Biochemist: The target is a tail assembly chaperone from a Caulobacteraceae bacterium: MALTREQIKAKRGVRPRVPVEVPELGGTVYVARMTARERDDFEFMVTGGKVGMPTTPKNIRAKFCTLVCVKEDGTRMFEEDDAEWIGDLDTNVVQAIVDEGFRLNGIGVNALEDATKN

The starting antibody Fv, numbered sequentially along each chain, is: VH: QVQLVQSGAEVKETGESLNISCKVSGNSSRYAWDSWVRQMPGNGLEWMGRILPSRSITNYRPSFQGHVTISADKSTSTAYLQWRSLKASDTAMYYCARHELPSLFSGHFPRALAIWGQGTMVTVSS VL: EIVMTQSPLTLPVTPGAPASISCRSSQSLETPEVEIKLDWYLQKPGQSPQLLIYLVSNRASGVPDRFSGSGSGTDFTLKISRVEAEDVGVYYCMQSTYLPDFGQGTRLEIK

Folding the sequences together gives this model.
Amino acid sequence: MALTREQIKAKRGVRPRVPVEVPELGGTVYVARMTARERDDFEFMVTGGKVGMPTTPKNIRAKFCTLVCVKEDGTRMFEEDDAEWIGDLDTNVVQAIVDEGFRLNGIGVNALEDATKN
Amino acid sequence: QVQLVQSGAEVKETGESLNISCKVSGNSSRYAWDSWVRQMPGNGLEWMGRILPSRSITNYRPSFQGHVTISADKSTSTAYLQWRSLKASDTAMYYCARHELPSLFSGHFPRALAIWGQGTMVTVSS
Amino acid sequence: EIVMTQSPLTLPVTPGAPASISCRSSQSLETPEVEIKLDWYLQKPGQSPQLLIYLVSNRASGVPDRFSGSGSGTDFTLKISRVEAEDVGVYYCMQSTYLPDFGQGTRLEIK
């Protein structure tokens, strides 16, 4: 059955999210599939930003966390400036979030998916 | 298993035009940059320029700006290096190489030339 | 344009011995916003170059742990803890913090 314009619009902000256990902090963080706009922001950052050259921004893991971490209700957990203090968290905490964020968003994931094809 | 397959060897005369290609096969990322690297006979590696097809952005080493054109065709996943008028000093091996995307599970964003084509030998006689 | 100077240009090594290759940039590769993009490549005889080390010290997939990289500022080093016959070839450093520049290469030979 074809979706109507109104049915599509009603789904704004609705996207998968998964709980990630972070025992170092004694709890769970939700990691989400990015919206189209958030994905565009990520792509701009990793393709060189305004400068237009392939770079590896410092604190990139923390910056990625601000794009994919959500509250239980699916709304954004962090703002862009929060990357400064997120970068000071336990590396295992940040890495667990990044790993699931990459998996859920299909970023740089091909080695694992390719292995399952073989 | 991303592979870069380059077009075959070329024998040309000065003043002729040339377009050599680098086709990407396998699961290819739209965020990848493709570089061209020159190696003149008996010499080291020299980076010439690169292209990001998804944003239509090119970067050139200044010494190559205006001498070569780097382009890409997204529909065929092919990058090109083009000369309008070849010089004898263009005799060299030409490699294409792809900047690798971040490692999935390490969270690193390396942007290094991880995948290389087999090379295209270009010989320009005067 | 950044000049990348490697030393030595030729490095004869006894099998099993360590090897060290220096790479020096004409200006600092440090920036406040981006990681240092200093890579090492190996071109074995008759082959295309292959990536060994990226971002100064990270080994590429499949590269043995006898290879290690280090450095900061303008001074960078590639070390091979125990050279094997398969390590023969020309080693290049390349900076790409800015527009990329290769070093002139170091030919590693077995003596």

Structural biologist: Every structure and binding outcome here is computed, not measured.

Biochemist: What happens with heavy R30N and G107R plus light K37S?

Structural biologist: This variant ranks better and is carried forward. In CDR-H1, N30 gives up a salt bridge to target E43 but removes a positive charge beside target R39, plausibly easing repulsion. In CDR-H3, R107 gains a backbone hydrogen bond to target R61 and lies against Q95. Light S37 drops only marginal contacts.

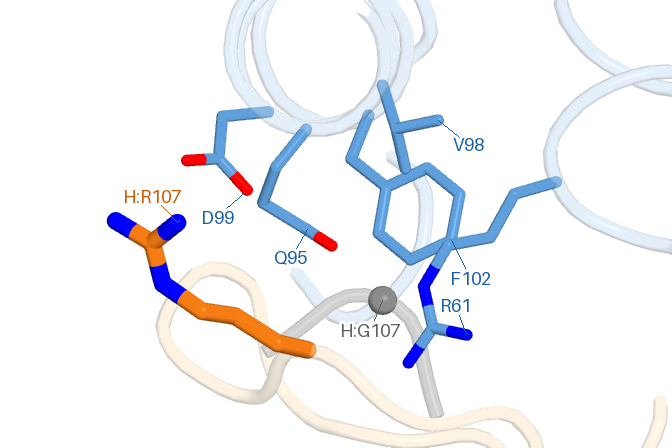
Heavy G107R near target R61 and Q95, with the old side chain gray, the new orange and the target blue. Only one of the repeated predictions is pictured each time, with dashes for its possible hydrogen bonds; a bond that most other predictions lack is treated as absent in the text.

Biochemist: And heavy Y31F, L52W and R55K with light V34T?

Structural biologist: These are expected to enhance affinity, and all stay. Heavy F31 loses tyrosine's hydrogen bonds to target R39 and E43 but adds F42 and I107, greasy partners that suit phenylalanine. In CDR-H2, W52 still meets target T47, while K55 trades contacts with target F44 and T47 for a salt bridge to E43. Light T34 keeps target T56 but leaves T55.

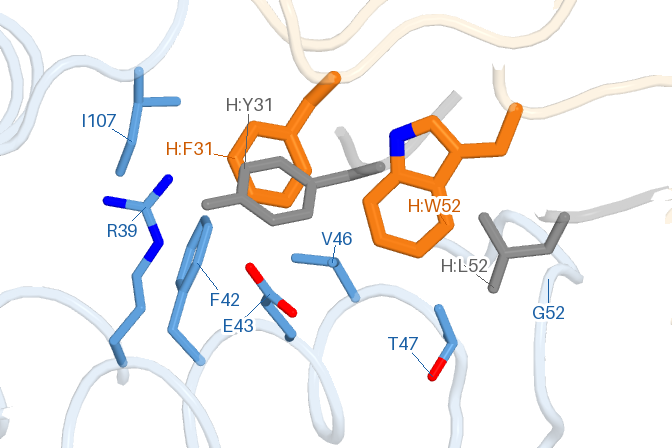
Heavy Y31F and L52W near target F42, E43, T47 and I107.

Biochemist: What about heavy R50N and P102E with light L55Y?

Structural biologist: The ranking is essentially unchanged, so none is kept. Heavy N50 withdraws from target M53 and P54, and heavy E102 from target F102. Light Y55 adds a hydrogen bond to target T56, perhaps compensating.

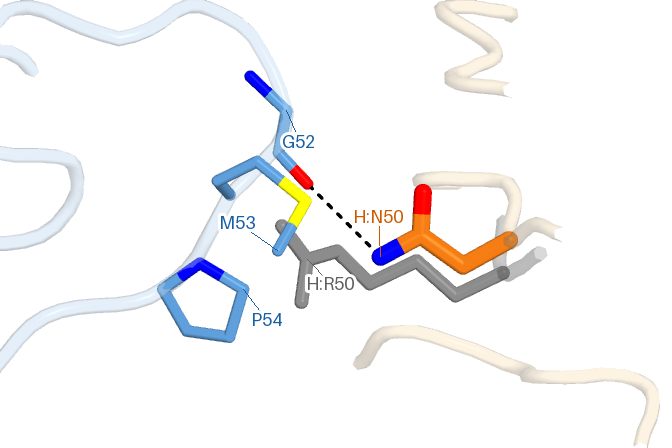
Heavy R50N beside target G52, M53 and P54.

Biochemist: Suppose heavy R50N comes with heavy A112W?

Structural biologist: The modelled interaction gets stronger, and both are retained. Heavy N50 again only brushes target M53 and P54, but W112 reaches P54, which alanine did not. Aromatic rings stack well against proline, though a new salt bridge from heavy R107 to target D99 may also contribute.

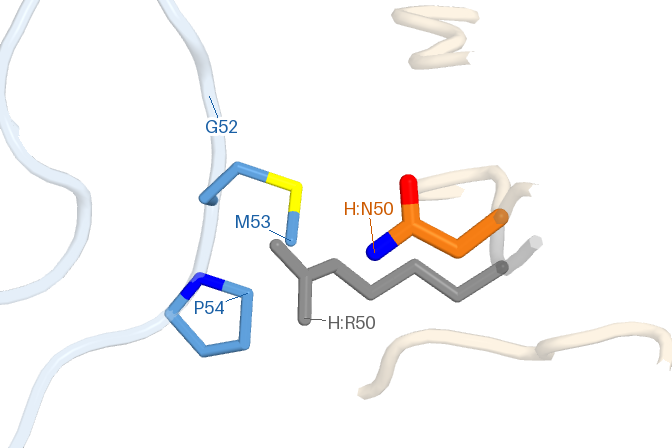
Heavy R50N with target M53 and P54.

Biochemist: Next, heavy N30L and L101E with light P32T?

Structural biologist: That ranks far worse and is dropped. Heavy N30 had come to hydrogen-bond with the backbone of target G106 and G108, which leucine's side chain cannot do. Heavy E101 replaces a nonpolar contact with target V46 by a poorly matched charge. Either could be costly; light 32 stays peripheral.

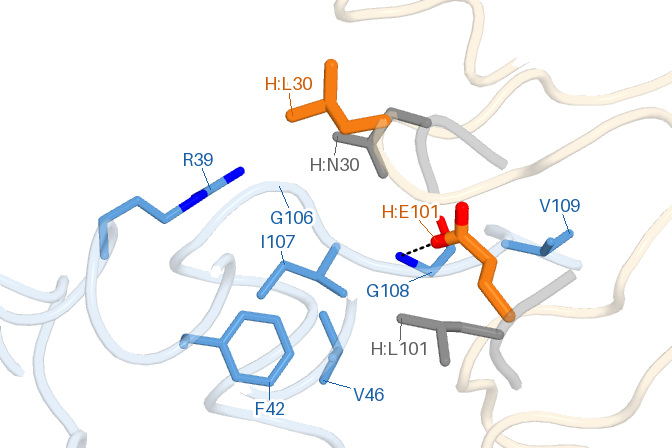
Heavy N30L and L101E near target V46, G106 and G108.

Biochemist: How do heavy P102E and H108N with light L99P fare?

Structural biologist: They are expected to help, and join the best design so far. Where proline only grazed the target, heavy E102 rests against G108 and hydrogen-bonds to the V109 backbone. Heavy 108 has no lasting contact either way, and light P99 loosens from target M53. Since P102E also appears in an unimproved variant, its value may depend on context.

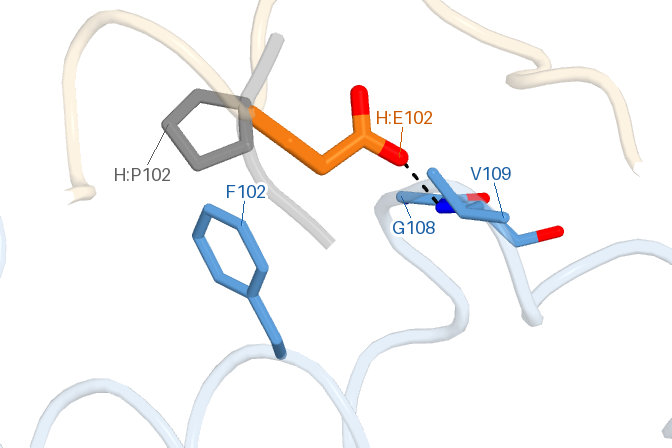
Heavy P102E beside target G108 and V109.

Biochemist: What of heavy N27E and W33S with light P32D and P99S?

Structural biologist: This variant is less likely to bind, by the model, and is discarded. Heavy S33 still meets target P54 but loses tryptophan's hydrogen bond to the G52 backbone. The other positions had only glancing contacts. The pose shifts and heavy N30 loses its hydrogen bonds, perhaps because the large ring helped seat the antibody.

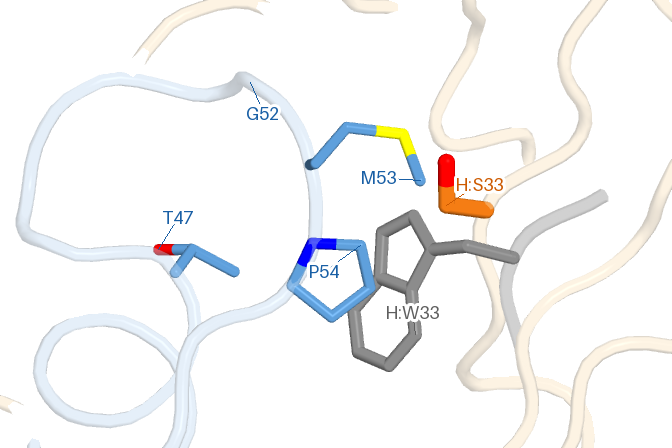
Heavy W33S near target G52 and P54.

Biochemist: And heavy F31L and E102Q with light L55Y?

Structural biologist: They are expected to hurt, so none stays. Heavy L31 scarcely reaches the target patch of R39, F42, E43 and I107 that phenylalanine covered, and Q102 loses the bond to target V109. Light Y55 again hydrogen-bonds to target T56, evidently not enough to compensate.

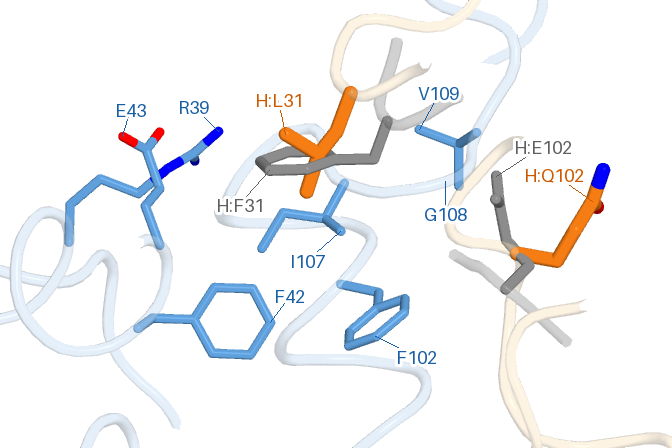
Heavy F31L and E102Q near target F42, I107 and V109.

Biochemist: What does heavy L104H do alongside light E33W?

Structural biologist: Affinity is predicted to fall sharply, and the pair is rejected. Heavy H104 keeps target T56 but loses I60, a better partner for leucine than for polar histidine. Light W33 preserves the backbone bond to target K58, though it removes a negative charge near that lysine. The contact changes seem too small to explain the drop.

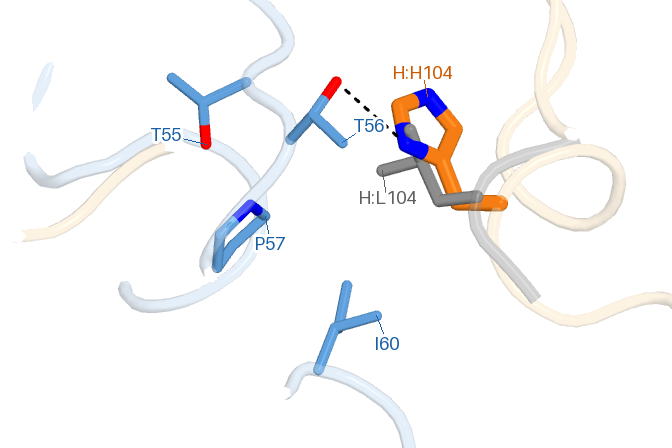
Heavy L104H beside target T56 and I60.

Biochemist: Then heavy R107N with light T34I?

Structural biologist: They rank about level and are not adopted. Heavy R107 by now only skims the target, whereas asparagine hydrogen-bonds to R61 and T91. Light I34 moves from target T56 to T55. Extra hydrogen bonds need not pay, possibly because they replace bonds to water.

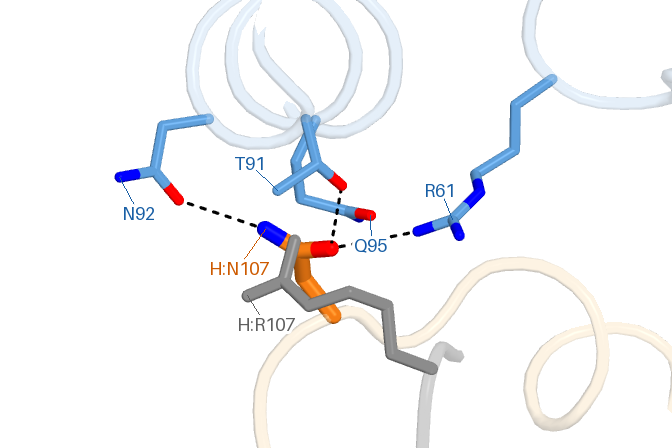
Heavy R107N near target R61 and T91.

Biochemist: How about heavy N59V and W112Q?

Structural biologist: Little change in affinity is expected, and neither is kept. Heavy V59 loses a hydrogen bond to the target V51 backbone but lies against G52 and M53, perhaps an even trade. Heavy W112 no longer holds target P54 in the best design so far, and glutamine makes no lasting contact either.

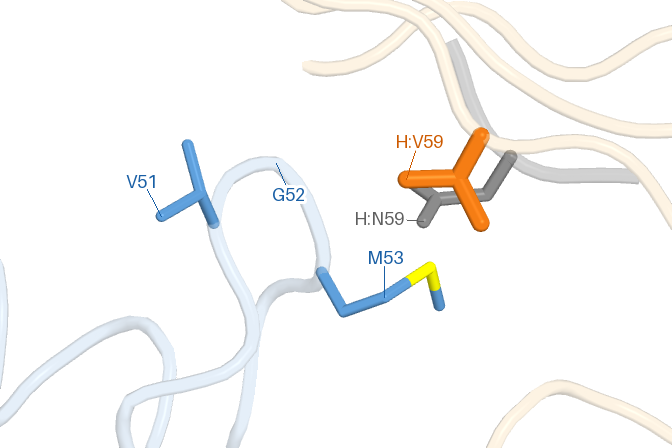
Heavy N59V beside target V51, G52 and M53.

Biochemist: What follows from heavy S29F and light T34K?

Structural biologist: The variant ranks far worse and is set aside. Heavy S29 sat at the edge of target G108 and V109, and light T34 against target T56. The new complex cannot be placed reliably, so crowding by phenylalanine or repulsion between lysine and target K58 is only conjecture.

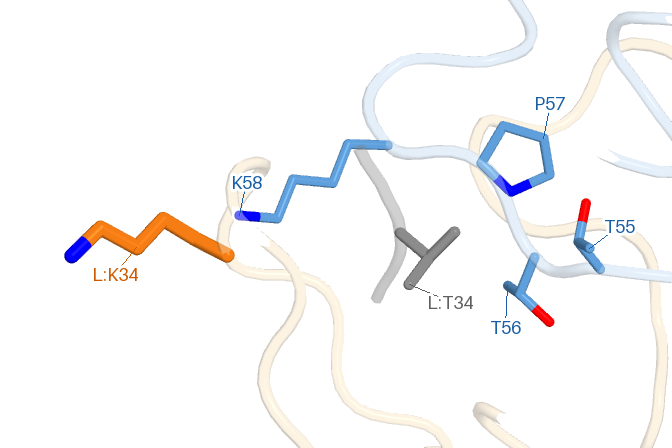
Light T34K near target T56 and K58, with the variant superimposed on the earlier pose.

Biochemist: And heavy W33I, H99M and F105W?

Structural biologist: The modelled interaction gets weaker, so these go. Heavy I33 and M99 both keep target P54, but isoleucine, like serine, loses the G52 bond. Heavy F105 nestled among target I60, R61, F64, V98 and F102; tryptophan adds F42, V46 and hydrogen bonds. Losses elsewhere, including heavy E102's bond to target V109, may outweigh that.

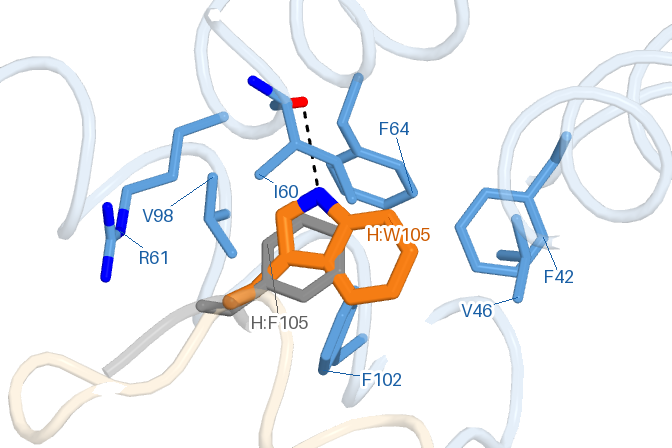
Heavy F105W among target F42, I60, F64 and F102.

Biochemist: What about heavy L101S and F105I with light T34I?

Structural biologist: These are expected to reduce affinity and are left behind. Heavy S101 abandons target F42 and V46, while I105 leaves the hydrophobic pocket and merely brushes target R61. Light T34I repeats its shift to target T55, seen in a neutral variant, so the lost heavy-chain packing is the likelier cause.

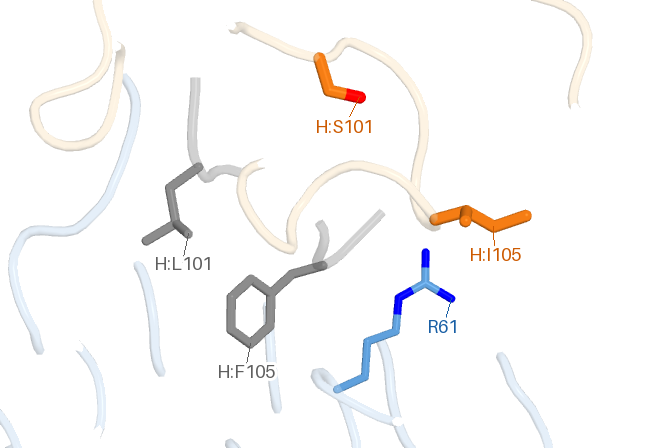
Heavy F105I and L101S near target R61, with the old binder superimposed on the new pose.

Biochemist: Suppose heavy F105W comes with light T31E, E33M and T34Y?

Structural biologist: It ranks worse and is not retained. Heavy W105 gains target F42 but loses F64 and V98. In CDR-L1, E31 loses a backbone bond to target K58, M33 keeps its own, and Y34 leaves target T56 for G48, T55 and P57. The cost could lie in either chain.

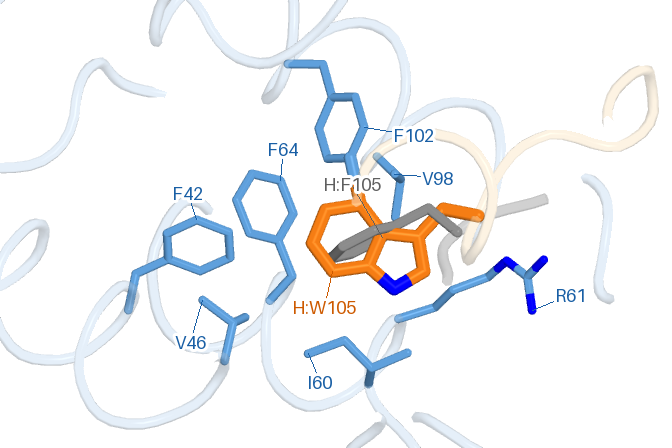
Heavy F105W with target F42, F64 and V98.

Biochemist: And heavy K55Y and E100F with light E35Y?

Structural biologist: By the model, this is much less likely to bind, and it is dropped. Heavy Y55 reduces the salt bridge with target E43 to a hydrogen bond, and F100 finds no partner. Light Y35 keeps its contacts and adds target P57, but removes a negative charge beside K58. Poorer charge matching may contribute.

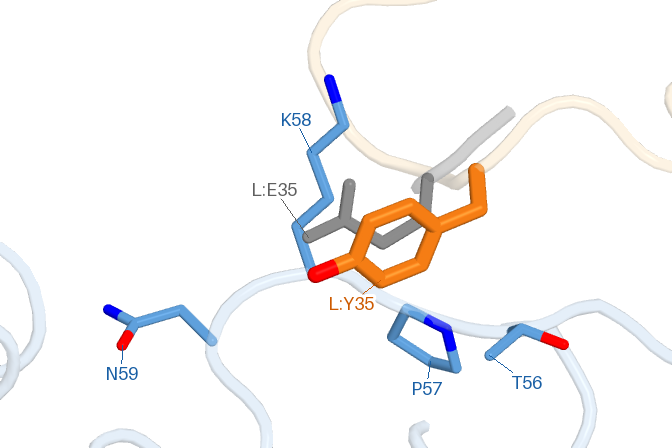
Light E35Y beside target T56, P57 and K58.

Biochemist: Which design comes out best overall?

Structural biologist: The variant that added heavy P102E and H108N and light L99P. It ranks far better than the start, with moderate confidence in its predicted interface: VH: QVQLVQSGAEVKETGESLNISCKVSGNSSNFAWDSWVRQMPGNGLEWMGNIWPSKSITNYRPSFQGHVTISADKSTSTAYLQWRSLKASDTAMYYCARHELESLFSRNFPRWLAIWGQGTMVTVSS VL: EIVMTQSPLTLPVTPGAPASISCRSSQSLETPETEISLDWYLQKPGQSPQLLIYLVSNRASGVPDRFSGSGSGTDFTLKISRVEAEDVGVYYCMQSTYPPDFGQGTRLEIK

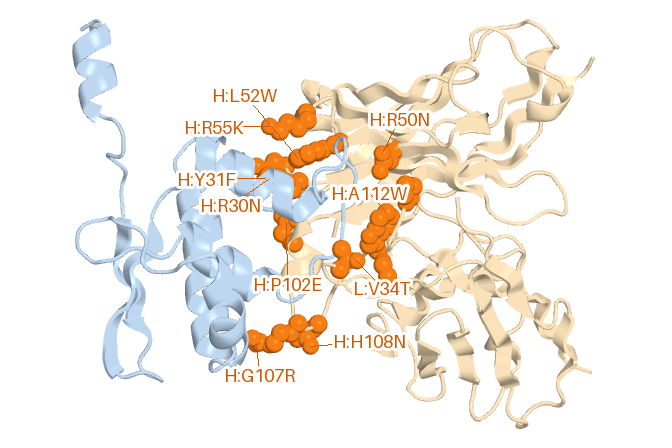
The final complex, target pale blue and binder pale orange, with side chains differing from the start as orange spheres.

Biochemist: So what does this target want?

Structural biologist: Substitutions always came in groups, so individual roles are inferred. The predictions favor nonpolar side chains against the target's helices: heavy F105 by I60, F64, V98 and F102, heavy L101 and L104 against V46 and I60 respectively, and heavy F31 over F42 and E43.

For the target's loops, they favor hydrogen bonds to exposed backbone: heavy N30 to G106 and G108, heavy E102 to V109, heavy W33 to G52, and light 31, 33 and 35 to the T56–K58 stretch. They also favor heavy K55 opposite target E43, and acidic light 33 and 35 near target K58.

They disfavor shrinking heavy F31 or W33, making heavy L101 or L104 polar, exchanging heavy F105 for isoleucine or tryptophan, and adding bulk at the expense of complementary charge.